Student: The target is an anti-sigma factor antagonist from Methylococcales, with this sequence: MKIQIKTINGILFLVLEENRLDCRLAIDFKDKVSELVAEGSRLIILDLSAVDFIDSSGIGCLVTSLKLLGPQGRIVIWGLKAPVESMFKLTRMDRVFKLCSSEEQALQAVLN

The starting nanobody is: EVQLLESGGGLVQPGGSLRLSCAASGRPIYLLTMAWFRQAPGKERELVSEIDLLGKITYADSVKGRFTISRDNSKNTLYLQMNSLKPEDTAVYYCNATRYSSFGEYNYWGQGTLVTVSS

Backbone model:
């Protein structure tokens, strides 16, 4: 799984460099987040701008990741391409995750 | 683009106080790690105090209990209250802002303001 990880002041900047977030990657993604949460991270900015496709396994791993962070945890997502954004809306995950159009907006949102 | 303008430096007697200000423009300071550095003659620049993105404050050991960093988000201004000043605190004080992104970090520096502590 190609992912860039940067931790700054307890904020995780995650860049998924895969074009699909599906059943093949969902376990690896969840396991990586679990490791990072164990190190103390609770605030995540997730860049999905490279992702062309997400399925129910991909959505499920994001929900599991949010649960791992606990009640004070946050995941803010930015950079969604239209097909992926449509999947979030169809599943109503736009009500669960804050979706932003830029990394700066995501940083602002995760800090509030 | 972040621009920083320090003020409030000057000459003060030992035991005196000064308050430094750093007016920031270009970005809200709550999206930046804000810090004060100082450079004494013949020495390297050193961290004095920092406020990170989560509001965590750090002080150099040499200034703990004497200096207080703060910010006013509505005025987009960083402050350094310096009490119980010593001759060792004589330096040019610089405001620093760090912008973080997934692509790197960008550092911005003010021009500096001179603080002289002398009898």
């Amino acid at each position: 799984m190609k992912i860039q990880i940067k931790t700054i002041n307890g904020i995780l900047f995650l860049v998924l460099e895969e074009n699909r977030l599906d059943c093949r990657l969902a376990i690896d993604f969840k396991d990586k987040v679990s490791e990072l949460v164990a190190e103390g991270s609770r605030l995540i900015i997730l860049d999905l701008s490279a992702v062309d496709f997400i399925d129910s396994s991909g959505i499920g791993c994001l929900v599991t990741s949010l649960k791992l962070l606990g009640p004070q945890g946050r995941i803010v997502i930015w950079g969604l391409k239209a097909p992926v954004e449509s999947m979030f809306k169809l599943t109503r995950m736009d009500r669960v995750f804050k979706l932003c159009s830029s990394e700066e907006q995501a940083l602002q949102a995760v800090l509030n | 683009e972040v621009q920083l303008l320090e003020s409030g430096g000057g000459l003060v007697q030992p035991g005196g106080s000064l308050r430094l200000s750093c007016a920031a423009s270009g970005r809200p300071i709550y999206l930046l790690t804000m810090a004060w550095f100082r450079q004494a003659p013949g020495k390297e620049r050193e961290l004095v105090s920092e406020i990170d993105l989560l509001g965590k404050i750090t002080y150099a050991d040499s200034v703990k209990g004497r200096f207080t960093i703060s910010r006013d988000n509505s005025k987009n201004t960083l402050y350094l209250q310096m009490n119980s000043l010593k001759p060792e605190d004589t330096a040019v004080y610089y405001c620093n802002a760090t912008r973080y992104s997934s692509f790197g970090e960008y550092n911005y520096w003010g021009q500096g303001t001179l603080v002289t502590v002398s009898s």

Tutor: All structures and binding effects discussed here are predicted rather than measured.

Student: Numbering each chain sequentially, would L53Y make the binder better?

Tutor: Probably not; it looks far worse. Leu53 in CDR2 rests against the target's Ile11, and with tyrosine there is no reliable binding pose. The larger ring may not fit this hydrophobic spot.

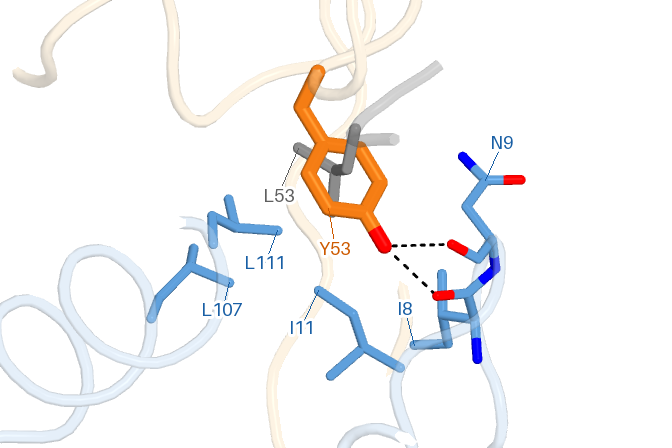
L53Y, with the old side chain gray, the new one orange, and target residues including Ile11 and Leu111 blue. These views use one predicted model apiece and draw its polar contacts as dashes; some don't hold up in repeat predictions, and the text doesn't count them.

Student: Is the E105D variant worse at binding than the parent?

Tutor: No, it is predicted to be far better, and becomes the parent. Glu105 in CDR3 has no lasting target contact, whereas aspartate forms a salt bridge with the target's Lys6. The charge is the same, so the shorter side chain probably positions it better.

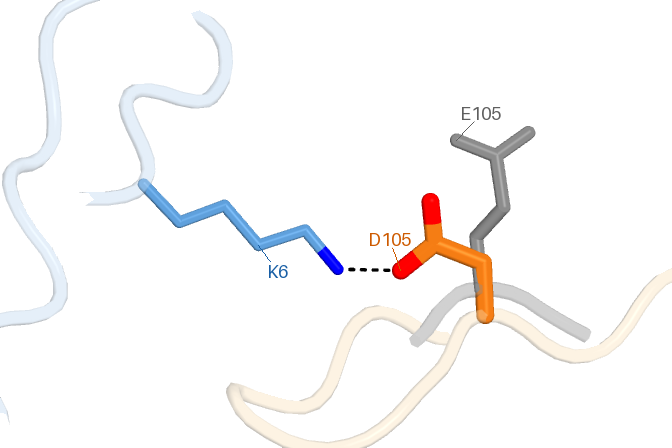
E105D beside the target's Lys6.

Student: Might R27G be expected to bind more poorly?

Tutor: No; binding should be similar, and the parent stays. Glycine removes the salt bridge from Arg27 in CDR1 to the target's Glu104, so that pairing apparently adds little.

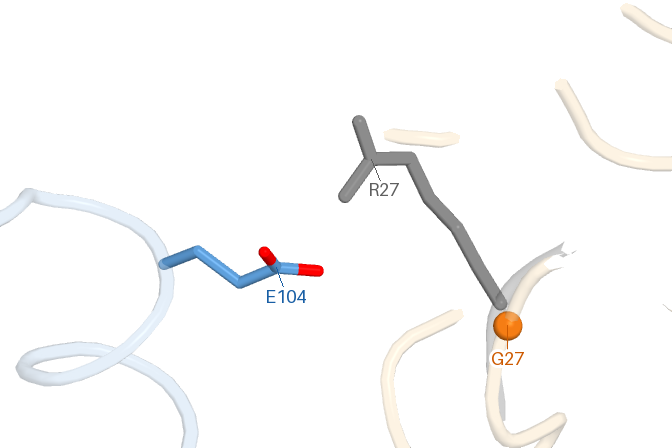
R27G beside the target's Glu104.

Student: Would F103R improve the binder?

Tutor: Probably not; it looks unchanged. Neither phenylalanine nor arginine at this CDR3 position holds a contact with the target here, which may explain the indifference. The binder keeps Phe103.

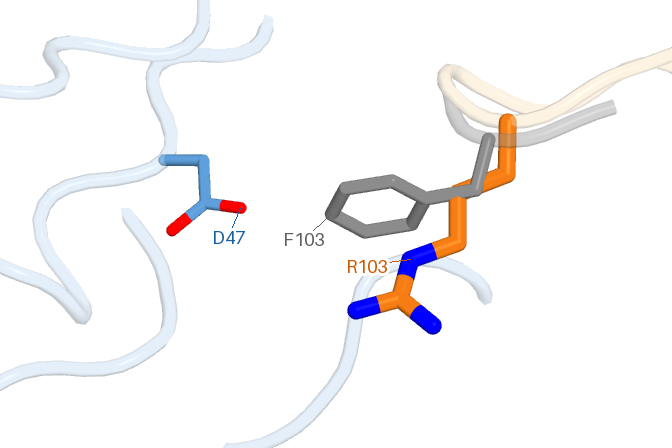
F103R with the target's Asp47.

Student: Is L53H a worse binder than the parent?

Tutor: Yes, it is predicted to be far worse. Leucine's contact with the target's Ile11 gives way to an uncertain pose. Histidine's flat, polar ring is probably a poor partner for that aliphatic side chain.

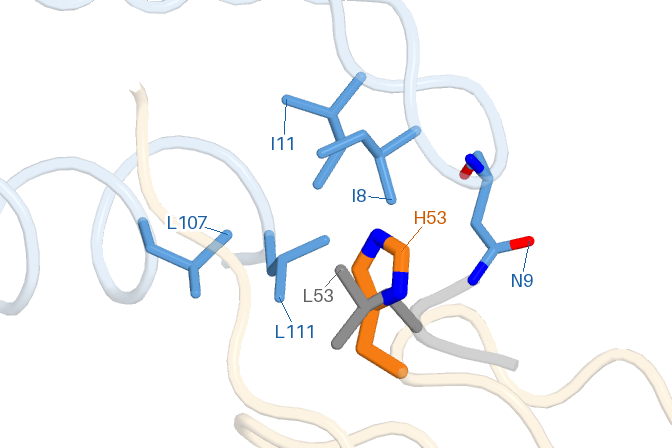
L53H near the target's Ile8, Ile11 and Leu111.

Student: Might L53N weaken binding?

Tutor: Yes, much poorer binding is expected, with no dependable pose. Asparagine is close to leucine in size but polar, which suggests that the contact with the target's Ile11 needs hydrophobic character as well as fit.

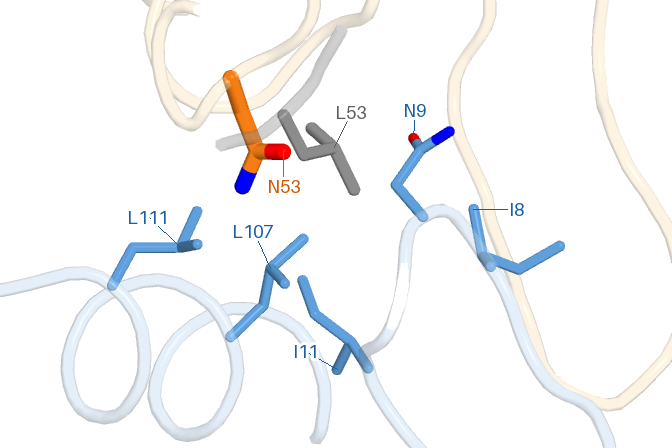
L53N laid onto the parent's pose, near the target's Ile8, Ile11 and Leu111.

Student: Would S101Y make the binder better?

Tutor: Probably not; it looks worse. This CDR3 position hydrogen-bonds through the backbone to the target's Lys6 with either residue, so the contacts don't explain the loss. Ser101 stays.

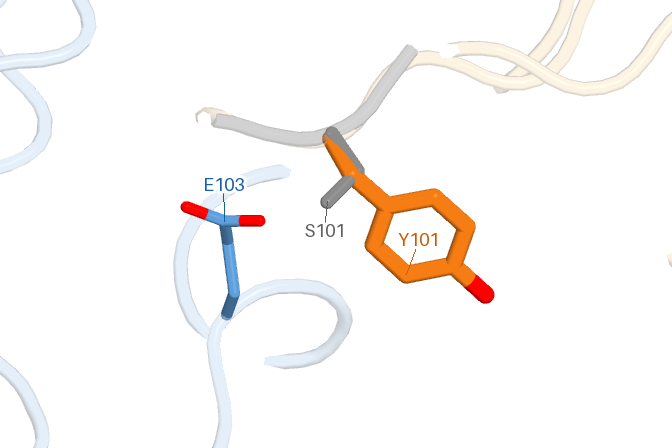
S101Y beside the target's Glu103.

Student: Is the R99Y design worse than the parent?

Tutor: No, it is predicted to bind better, and is carried forward. Arg99 in CDR3 has no consistent partner, while tyrosine grazes the target's Glu104 and Leu107. The binder's Phe103 also settles against the target's Trp78, so part of the gain may be indirect.

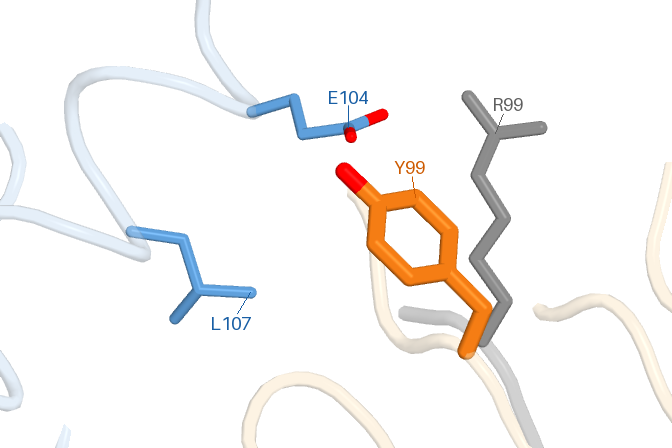
R99Y with the target's Glu104 and Leu107.

Student: Might L53G be expected to bind more poorly?

Tutor: Yes, far poorer binding is expected. In this parent, Leu53 touches both Ile11 and Leu111 of the target. Glycine has no side chain to offer them, which is probably why the binder can no longer be placed with confidence.

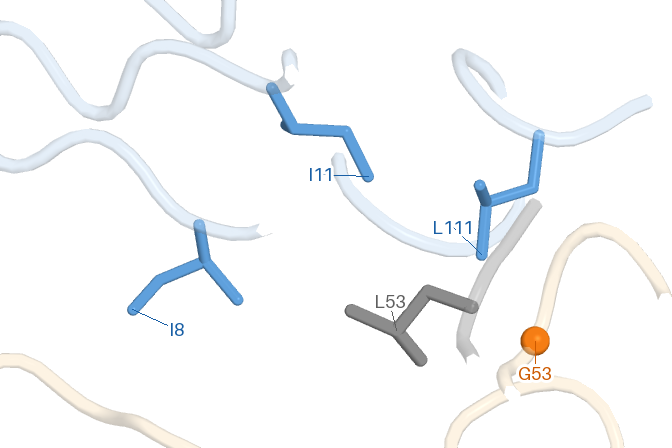
L53G laid onto the parent's pose, with the target's Ile8, Ile11 and Leu111.

Student: Would Y100Q help?

Tutor: Probably not; it looks far worse. Tyr100 in CDR3 lies against the target's Ile8, and with glutamine no convincing pose emerges. A flexible amide presumably cannot replace the ring's broad nonpolar face.

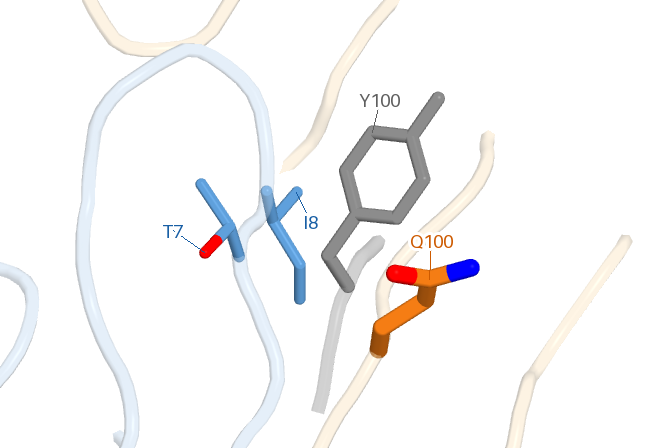
Y100Q beside the target's Thr7 and Ile8.

Student: Is L31Y worse at binding than the parent?

Tutor: Yes, the prediction is far worse, and the pose is uncertain. Leu31 in CDR1 nestles against Glu104, Leu107 and Gln108 on a target helix. Tyrosine may be too bulky for that space.

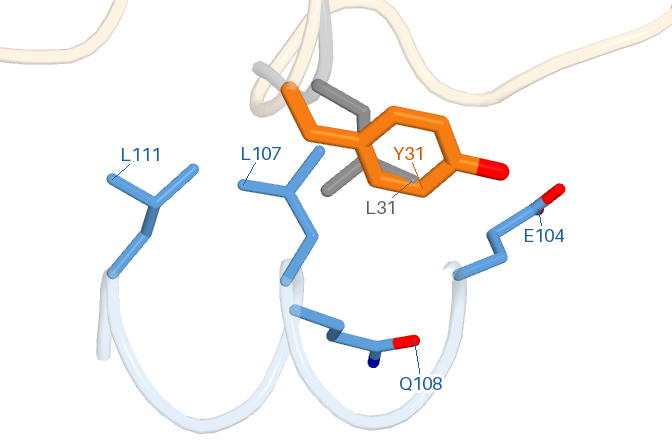
L31Y laid onto the parent's pose, with the target's Glu104, Leu107, Gln108 and Leu111.

Student: Might S102Q bind less well?

Tutor: Yes, much weaker binding is expected. Ser102 in CDR3 makes both backbone and side-chain hydrogen bonds to the target's Glu103, whereas the glutamine design finds no settled pose. Glutamine can donate hydrogen bonds too, but is probably too long for this geometry.

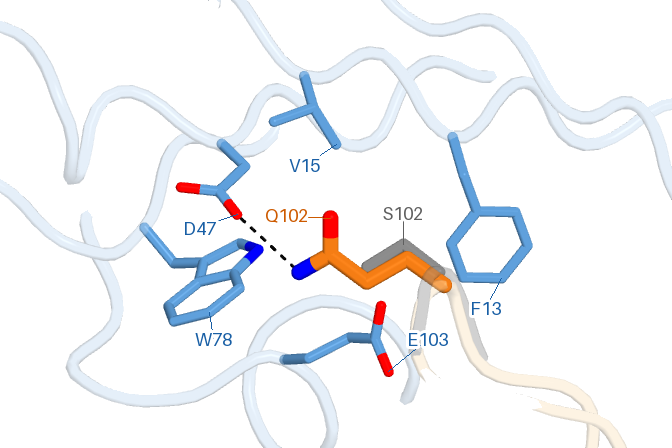
S102Q among the target's Phe13, Val15, Asp47, Trp78 and Glu103.

Student: Would Y99W make the binder better?

Tutor: Probably not; it looks worse. Tryptophan presses against the target's Glu104 and Leu107, which Tyr99 only brushes. More contact need not be better, and the larger ring may strain the surrounding loop.

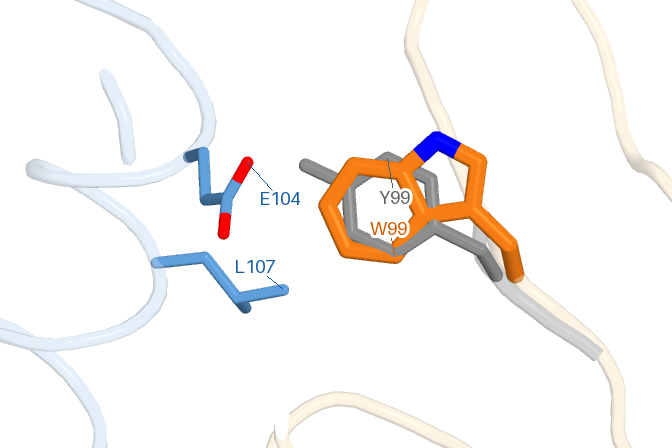
Y99W with the target's Glu104 and Leu107.

Student: Is the D105E variant worse than the parent?

Tutor: Yes, it is predicted to be far worse. Restoring glutamate breaks the salt bridge to the target's Lys6. The binder also loses a hydrogen bond from Ser101 to the target's Glu103, and Phe103's contact with the target's Trp78. Its Thr33 and Leu53 gain contacts with the target's Asn9, but these apparently cannot compensate. Asp105 may help seat much of CDR3.

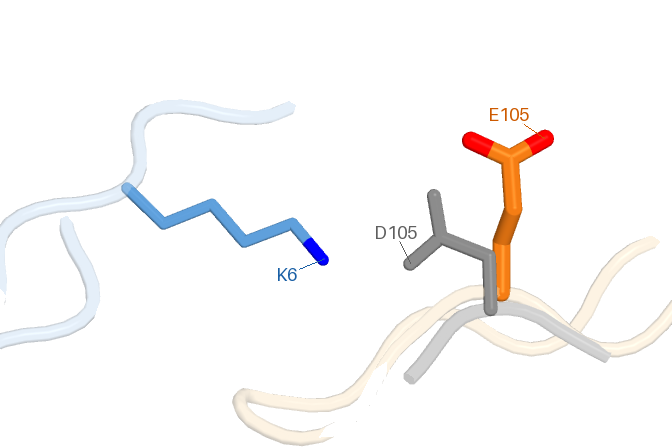
D105E beside the target's Lys6.

Student: Might L31Q be expected to bind more poorly?

Tutor: Yes, it should bind far more poorly. Glutamine keeps leucine's contact with the target's Leu107 but loses those with Glu104 and Gln108. This stretch of helix seems to prefer a nonpolar partner, even beside its polar residues.

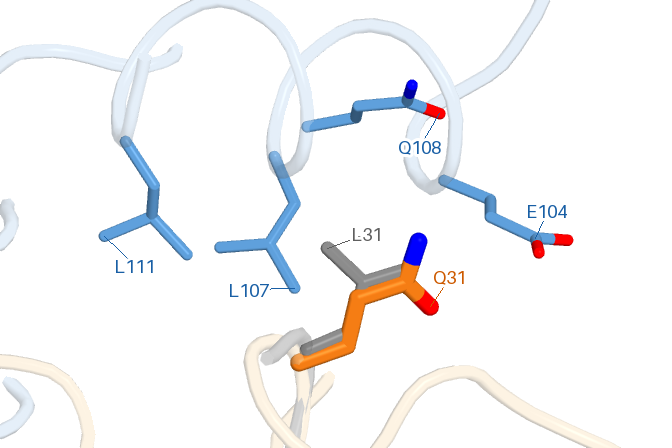
L31Q with the target's Glu104, Leu107, Gln108 and Leu111.

Student: Would Y30Q improve binding?

Tutor: Probably not; predicted binding is about the same, so Tyr30 stays. This CDR1 tyrosine leans on and hydrogen-bonds to the target's Gln108, while glutamine only skims the target's Leu111. The tyrosine's contacts appear dispensable.

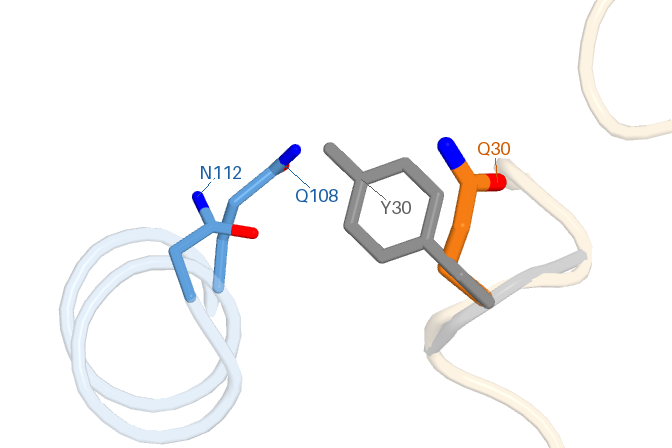
Y30Q near the target's Gln108 and Asn112.

Student: Is D52E worse at binding than the parent?

Tutor: No, it is predicted to be equivalent, and is not kept. Asp52 in CDR2 touches the target's Asn9. Glutamate adds a hydrogen bond to that contact, and the binder's Leu54 reaches the target's Gly10 and Leu43. The contacts don't explain why these additions bring no gain.

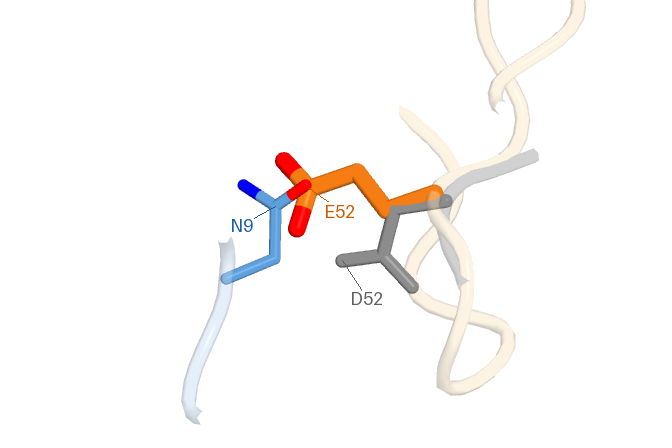
D52E beside the target's Asn9.

Student: Might L31I bind more poorly?

Tutor: No; it is expected to bind better, and becomes the parent. Isoleucine retains the contacts with the target's Glu104, Leu107 and Gln108 and adds Leu111, so its different branching seems to suit the helix. Nearby, the binder's Arg27 now rests against the target's Glu104, while its Tyr30 trades a hydrogen bond to the target's Gln108 for contact with the target's Asn112.

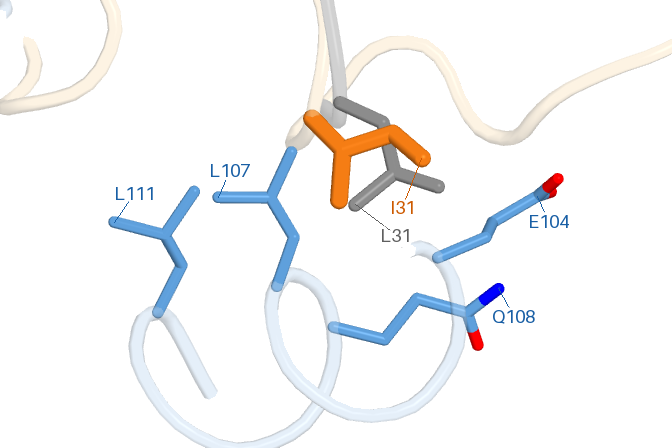
L31I with the target's Glu104, Leu107, Gln108 and Leu111.

Student: Would T33S make the binder better?

Tutor: Probably not; it looks unchanged, so the parent stays. Thr33 in CDR1 only grazes the target's Asn9, and serine has no lasting contact. The binder's Phe103 gains contact with the target's Glu103 as its Leu53 loses the target's Leu111, shifts that may cancel out.

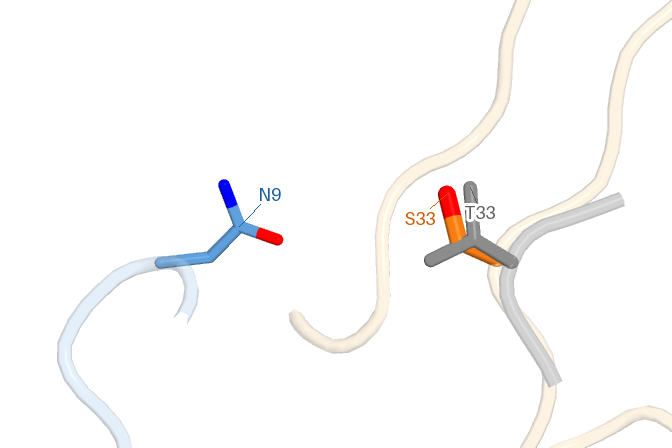
T33S beside the target's Asn9.

Student: Which design is best overall?

Tutor: L31I/R99Y/E105D is predicted to bind far better than the start, and its modelled interface is confident. Its sequence is: EVQLLESGGGLVQPGGSLRLSCAASGRPIYILTMAWFRQAPGKERELVSEIDLLGKITYADSVKGRFTISRDNSKNTLYLQMNSLKPEDTAVYYCNATYYSSFGDYNYWGQGTLVTVSS

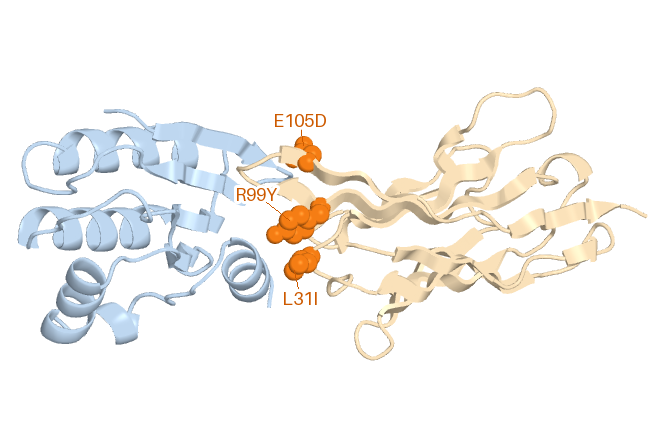
The whole final complex, with the target pale blue, the binder pale orange, and the L31I/R99Y/E105D side chains as orange spheres.

Student: What does this target want from a binder?

Tutor: The predictions favor well-fitted nonpolar surfaces at three binder positions: isoleucine at 31 against the target helix around Leu107, leucine at 53 against the target's Ile11 and Leu111, and a tyrosine ring at 100 on the target's Ile8.

In CDR3 they also favor short polar side chains, with aspartate at 105 pairing with the target's Lys6, and serines at 101 and 102 hydrogen-bonding to the target's Glu103. At binder position 99, near the target's Leu107, tyrosine does better than arginine or tryptophan.

The edits tried at binder positions 27, 30, 33, 52 and 103 matter little. The predictions argue against tyrosine or glutamine at 31, against rings, polar groups or glycine at 53, against glutamine at 100, and against longer side chains at 101, 102 and 105.